# A minibinder against peptide deformylase

The target is peptide deformylase from Gammaproteobacteria, an enzyme that removes the formyl group from newly made proteins. The site includes a largely nonpolar stretch near the start of the chain and an adjoining pocket lined by aromatic, aliphatic and charged side chains. All structures and binding effects here are computed, and none has been measured.

Target sequence: MPVIWFKTRNGVGIAAPQVYISKRVIIVASRPNPRYPDAPEMNAVVMVNPEILEFSSETCLGEEGCLSVPDERGQVERAEMVKVKYLTLQGEAVETIFHGFPARIVQHEVDHLNGILFVERIS

Starting binder: SSLSLEERKRIVREILEENGYTDVSDERIEELARRAKEYAIYDFYGSEEFAAEAIAYLAMLSMA

Predicted starting complex, target first:
Amino acid sequence: MPVIWFKTRNGVGIAAPQVYISKRVIIVASRPNPRYPDAPEMNAVVMVNPEILEFSSETCLGEEGCLSVPDERGQVERAEMVKVKYLTLQGEAVETIFHGFPARIVQHEVDHLNGILFVERIS
Amino acid sequence: SSLSLEERKRIVREILEENGYTDVSDERIEELARRAKEYAIYDFYGSEEFAAEAIAYLAMLSMA
């Protein structure tokens, strides 16, 4: 099974449909980068069939963007914490809690799986 | 900056080969590289390099 290691730091997450793979899979790979210099470092996580089981009542505003809407960025309110059920690359079912920026990535990428763009969530 | 098709193919093949997928056809590599370029929706920070690396990893799931 592959160990996921991105050589570039210029990316924090992706949903498989964004690259025309019709599967419910996301990758979450927070690392500091020029746009988000304070992004926490984490090992890349691949989530097969992710399902958000819980959203915290506490939320945070944060800037999001999307290349399909050039030059468009906006403040998007996301839960500060999410609990996610998913399958690992090895097929193991797990539940993981994410906080902060990683939680934001998860919510953004799951929206992609559901056909929701960030512009639909701008306040 | 924008990557050429050949540069994207090299990234995809490199990731696949580093992970033991050495018999992937050039046609399949090219398909993945083109999909990485036609990536119309990035997450809120991404690049063509990131998309090429990501699609290689995602393709491995369909090969398992």

Each round mutates the binder and compares it with the reference, the best design up to that point.

## Helices 1 and 3 at the target's N-terminal end

Round 1. The Glu49Leu + Leu61Gln variant should bind far less tightly than the reference. In helix 3, Glu49 rests against target Thr8, and Leu61 against target Val25 and Leu89. The variant cannot be placed reliably. A polar amide plausibly suits that greasy pair poorly, but either mutation could be responsible.

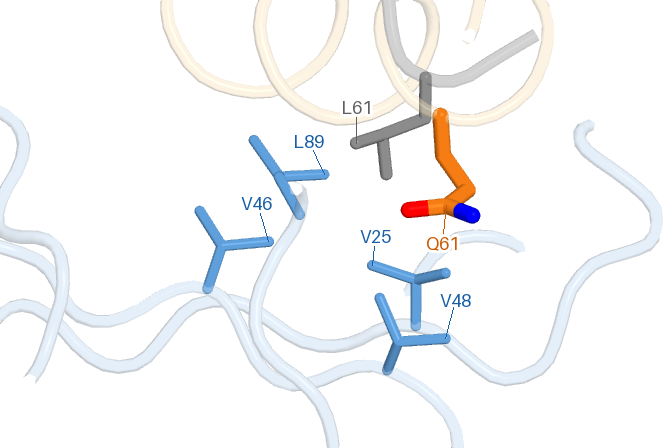
Leu61Gln near target Val25, Val48 and Leu89, with the old side chain gray, the new one orange and target residues blue. In every panel, a dashed line is a polar contact in that particular model; the text counts only contacts that most of the models share.

Round 2. Glu14Ala + Asn19Met + Gly46Ser is judged far worse in predicted binding. In helix 1, Glu14 grazes target Lys7 and Asn19 lies against target Pro2, while Gly46 in the loop skims target Asn10 and Gly11. No dependable pose emerges, and these light contacts do not explain so large a loss.

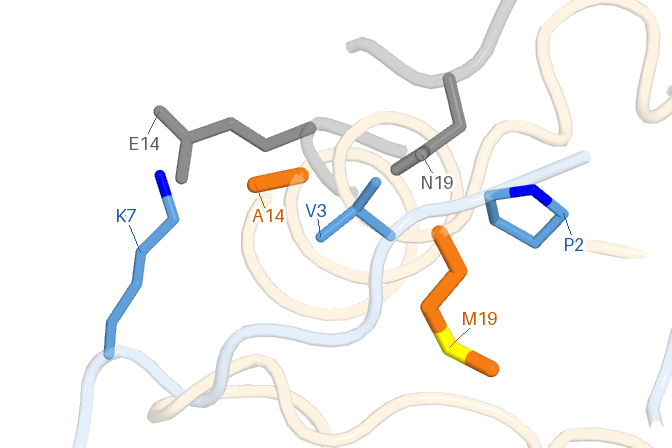
Asn19Met and Glu14Ala near target Pro2, Val3 and Lys7, with the variant laid onto the earlier pose.

Round 3. Glu14Phe + Glu18Gln greatly weakens predicted binding. Both glutamates lie near target Lys7, and Glu18 forms a salt bridge with it. Removing their charge may cost that attraction, though the variant's placement is too uncertain to tell.

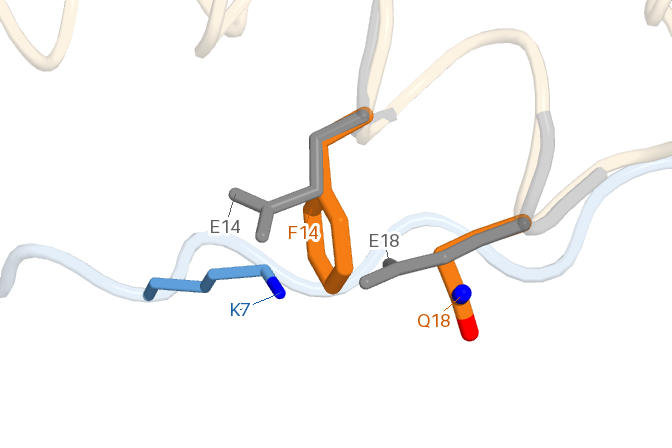
Glu14Phe and Glu18Gln beside target Lys7, with the variant laid onto the earlier pose.

## Helix 3, the loop and the end of helix 2

Round 4. In the predictions, Tyr45Gly + Leu58Phe is an improvement, and it becomes the reference. Leu58 in helix 3 meets target Ala16, Val25 and Ile27. Phe58 keeps these and adds Ile14, Ala15, Val19 and Ile21, suggesting that the ring fills this hydrophobic patch more fully. In the loop, Gly45 gives up the tyrosine's hydrogen bonds to target Asn10 and Val12 and most of its packing. Phe58 is the likelier source of the gain, although neither mutation is tested alone.

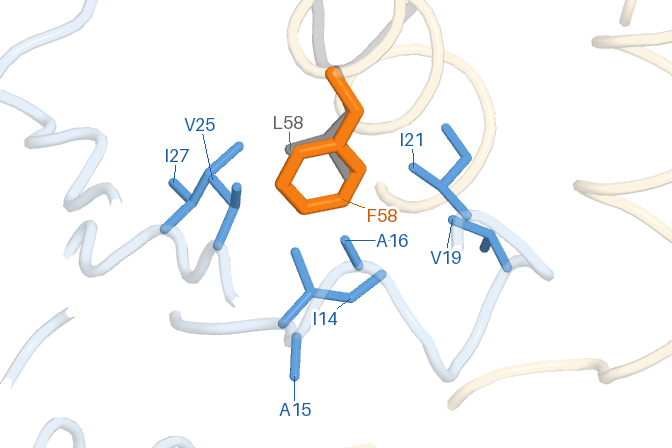
Leu58Phe among target Ile14, Ala16, Val19, Ile21, Val25 and Ile27.

Round 5. Following Ile41Glu + Asp43Gly, the binder is expected to bind more weakly. In the reference loop, Ile41 leans on target Gln18 and Leu67, and Asp43 hydrogen-bonds to target Gln18, His108 and His112. Glu41 finds no lasting partner, and Gly43 only brushes target Cys66 and Leu67. New backbone-directed hydrogen bonds from binder Tyr39 and Tyr42 apparently do not compensate.

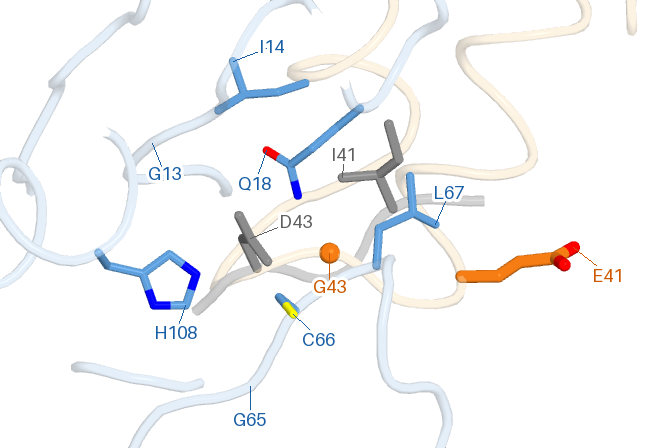
Asp43Gly and Ile41Glu near target Gln18, Cys66, Leu67 and His108.

Round 6. With Asp43Gly alone, predicted binding goes down. Glycine has no side chain to reach target Gln18, His108 or His112, and it makes no persistent contact. The aspartate's hydrogen bonds seem to outweigh any repulsion from nearby target Glu109.

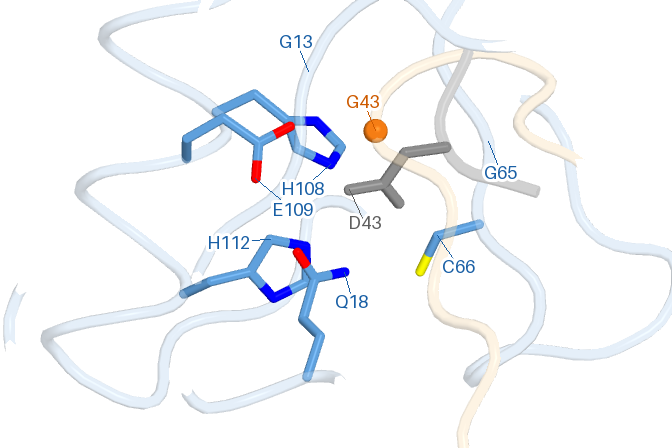
Asp43Gly beside target Gln18, His108, Glu109 and His112.

Round 7. The Glu38Gln variant should bind about as well as the reference, which is retained. Both side chains lie against target Tyr20 from the loop. They are similar in size, and the charge appears to matter little.

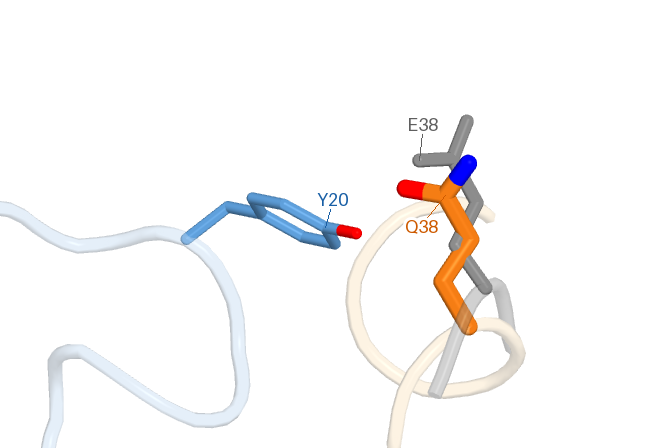
Glu38Gln next to target Tyr20.

Round 8. Arg35Lys + Ile41Glu + Gly46Ala is judged better in computed binding, and all three are carried forward. Lys35 in helix 2 keeps the arginine's hydrogen bond to the backbone of target Tyr20 and adds contact with target Ile21. Glu41 trades nonpolar packing for salt bridges with target Arg35 and Arg73, plus a backbone hydrogen bond with target Leu67. Ala46, like the glycine, only skims the target. The charge pairing may explain the gain, but it is not isolated, and its absence in round 5 suggests that it depends on the surrounding residues.

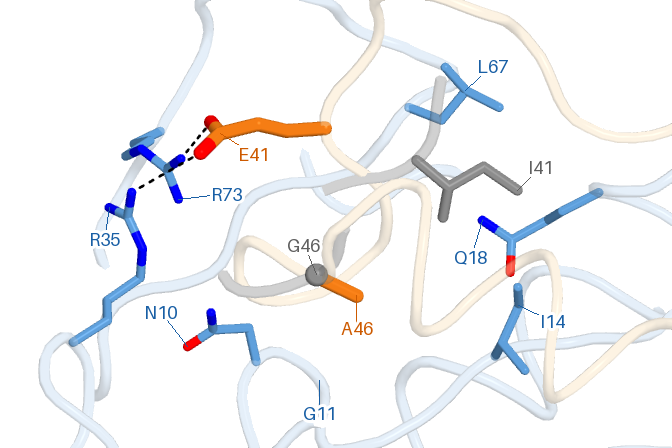
Ile41Glu and Gly46Ala with target Asn10, Gly11, Arg35, Leu67 and Arg73.

Round 9. Asp43Gly, made in this new reference, weakens predicted binding. The hydrogen bonds to target Gln18, His108 and His112 disappear, leaving only glancing contacts, and binder Tyr42 loses touch with target Leu67. The aspartate appears to anchor the loop in both backgrounds.

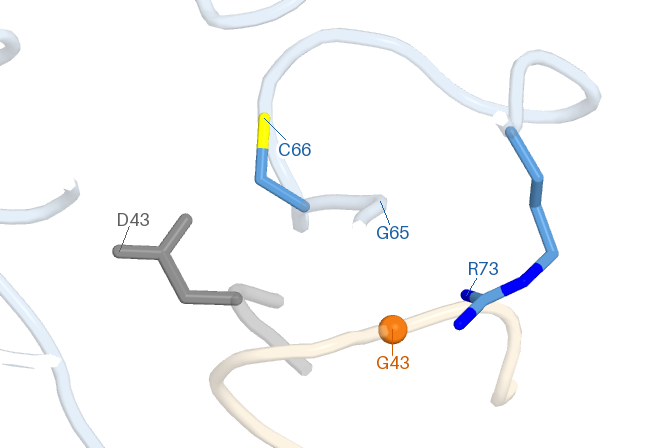
Asp43Gly near target Gly65, Cys66 and Arg73, with the old binder laid onto the new pose.

## The flanking helices and loop position 44

Round 10. Met60Ile is a large predicted setback. Met60 in helix 3 rests against target Pro2, and the variant has no trustworthy pose. Isoleucine is shorter and branches near the backbone, so it may fit less well, but that small contact hardly accounts for the drop.

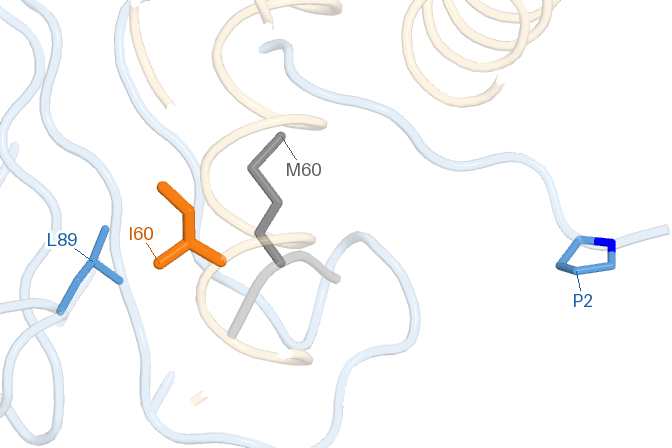
Met60Ile near target Pro2 and Leu89.

Round 11. Following Glu18Asp + Phe44Glu, the binder is modelled to bind much more weakly. Phe44 sits in the pocket formed by target Val12, Tyr36, Glu64, Phe101, Arg104, Ile105 and His108, and its backbone hydrogen-bonds with target Gly65. The variant's position is unresolved. Burying a carboxylate in place of the ring is probably costly, and the shorter Asp18 may also reach target Lys7 less easily.

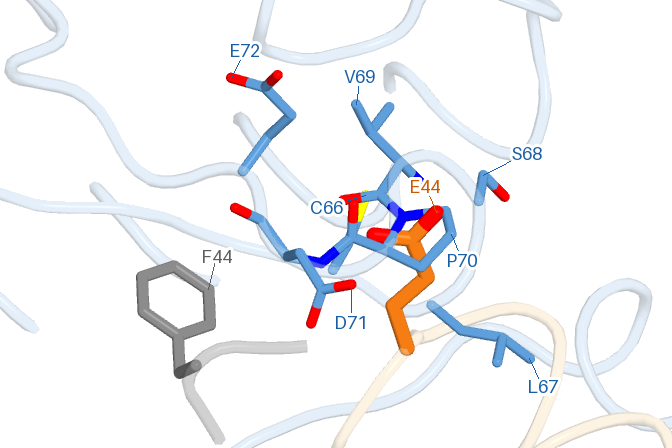
Phe44Glu near target Cys66, Leu67, Val69 and Asp71, with the variant laid onto the earlier pose.

Round 12. With Ile55Ala, expected binding falls. Ile55 in helix 3 touches target Val19, whereas alanine makes no consistent contact. Binder Leu61 also loses target Val25, and binder Asp43 no longer lies snugly against target His108. A bulky nonpolar side chain here probably helps seat the helix.

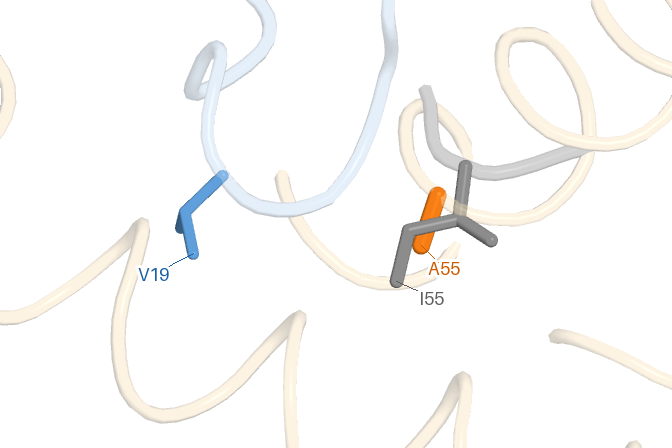
Ile55Ala opposite target Val19.

Round 13. The Ala40Tyr + Phe44Asn variant should bind far less tightly than the reference. Ala40 only grazes target Leu67, while Phe44 occupies the pocket. No reliable complex is obtained. A small polar asparagine would leave the pocket underfilled, though the bulky Tyr40 could also disturb the loop.

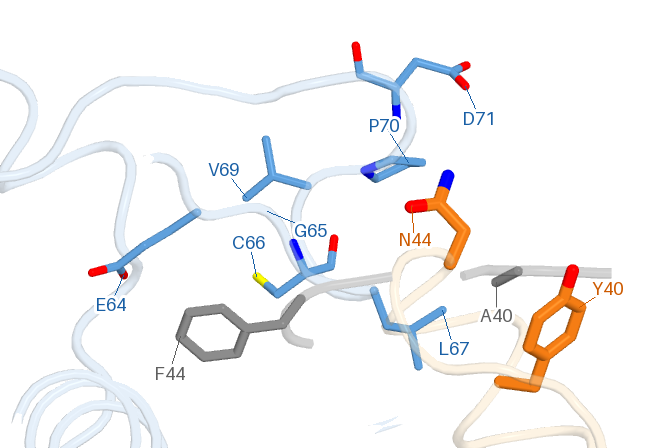
Phe44Asn and Ala40Tyr near target Glu64, Gly65, Cys66 and Leu67, with the variant laid onto the earlier pose.

Round 14. Phe44Tyr alone is judged far worse in predicted binding. Only a hydroxyl is added, yet the residue loses its stable hold on the pocket, and binder Asp43 loses its hydrogen bonds to target His108 and His112. The pocket seems to accommodate extra length or polarity poorly.

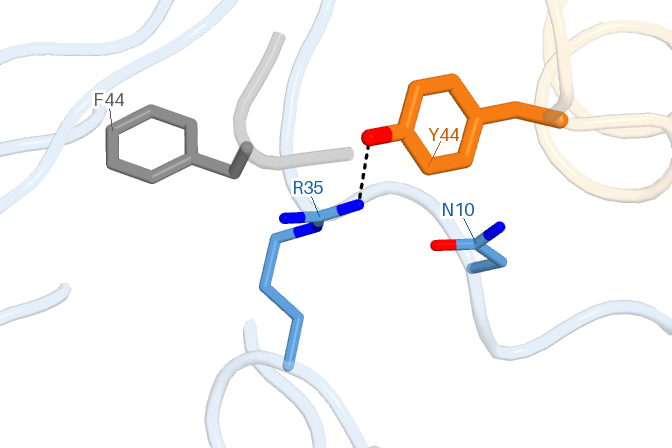
Phe44Tyr with target Asn10 and Arg35, the old binder laid onto the new pose.

Round 15. Glu14Met + Phe44Tyr sharply weakens modelled binding. Met14 touches target Lys7 as the glutamate does, but without the opposite charge. Here Tyr44 stays in the pocket and hydrogen-bonds to target His108, yet loses target Glu64, Arg104 and Ile105 and the backbone bond with Gly65. Given round 14, the tyrosine is probably enough to explain the loss.

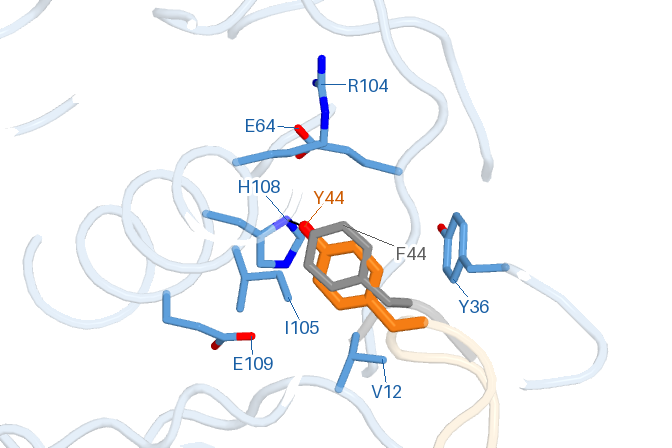
Phe44Tyr among target Val12, Tyr36, Glu64, Arg104, Ile105 and His108.

## Helix 2

Round 16. Glu27Asp is a predicted improvement and becomes the reference. Neither side chain makes lasting contact with the target, so the contacts do not explain the gain.

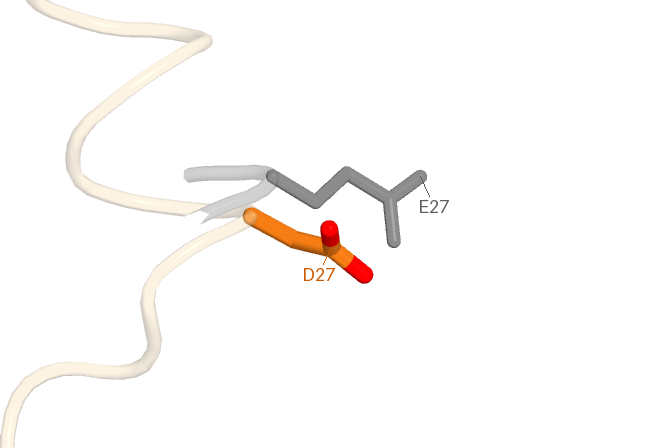
Glu27Asp, with no target residue close enough to be drawn.

## The resulting complex

The best design overall carries Glu27Asp + Arg35Lys + Ile41Glu + Tyr45Gly + Gly46Ala + Leu58Phe. It is predicted to bind far better than the starting binder, and its interface is modelled with confidence.

Final binder: SSLSLEERKRIVREILEENGYTDVSDDRIEELARKAKEYAEYDFGASEEFAAEAIAYFAMLSMA

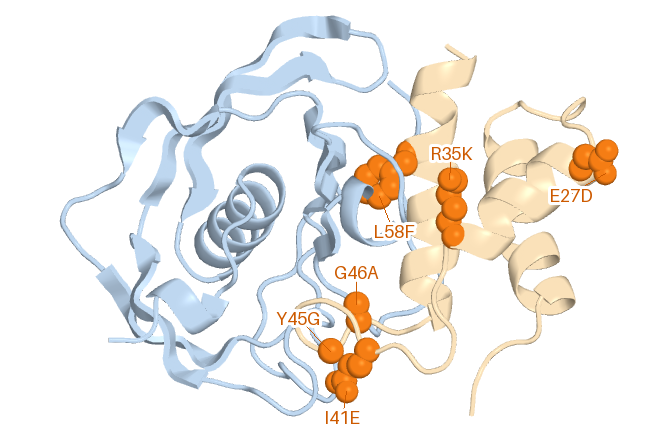
The whole final complex, with the target pale blue, the binder pale orange and side chains that differ from the start as orange spheres.

## What the target wants

The predictions favor a loop with phenylalanine at binder position 44 to fill the pocket and aspartate at 43 to hydrogen-bond with target Gln18, His108 and His112. Glutamate at 41, paired with target Arg35 in the final complex, appears useful in this context.

Along helix 3 they favor large nonpolar side chains: Phe58 in the patch around target Ala16, Val25 and Ile27, Ile55 against target Val19, and Met60 against target Pro2. Binder Phe50, never varied, also makes broad contact. Keeping Leu61, and Glu18 opposite target Lys7, looks prudent, though both change only alongside other mutations.

The predictions argue against tyrosine at 44, glycine at 43, alanine at 55 and isoleucine at 60, and less directly against small polar or acidic residues at 44.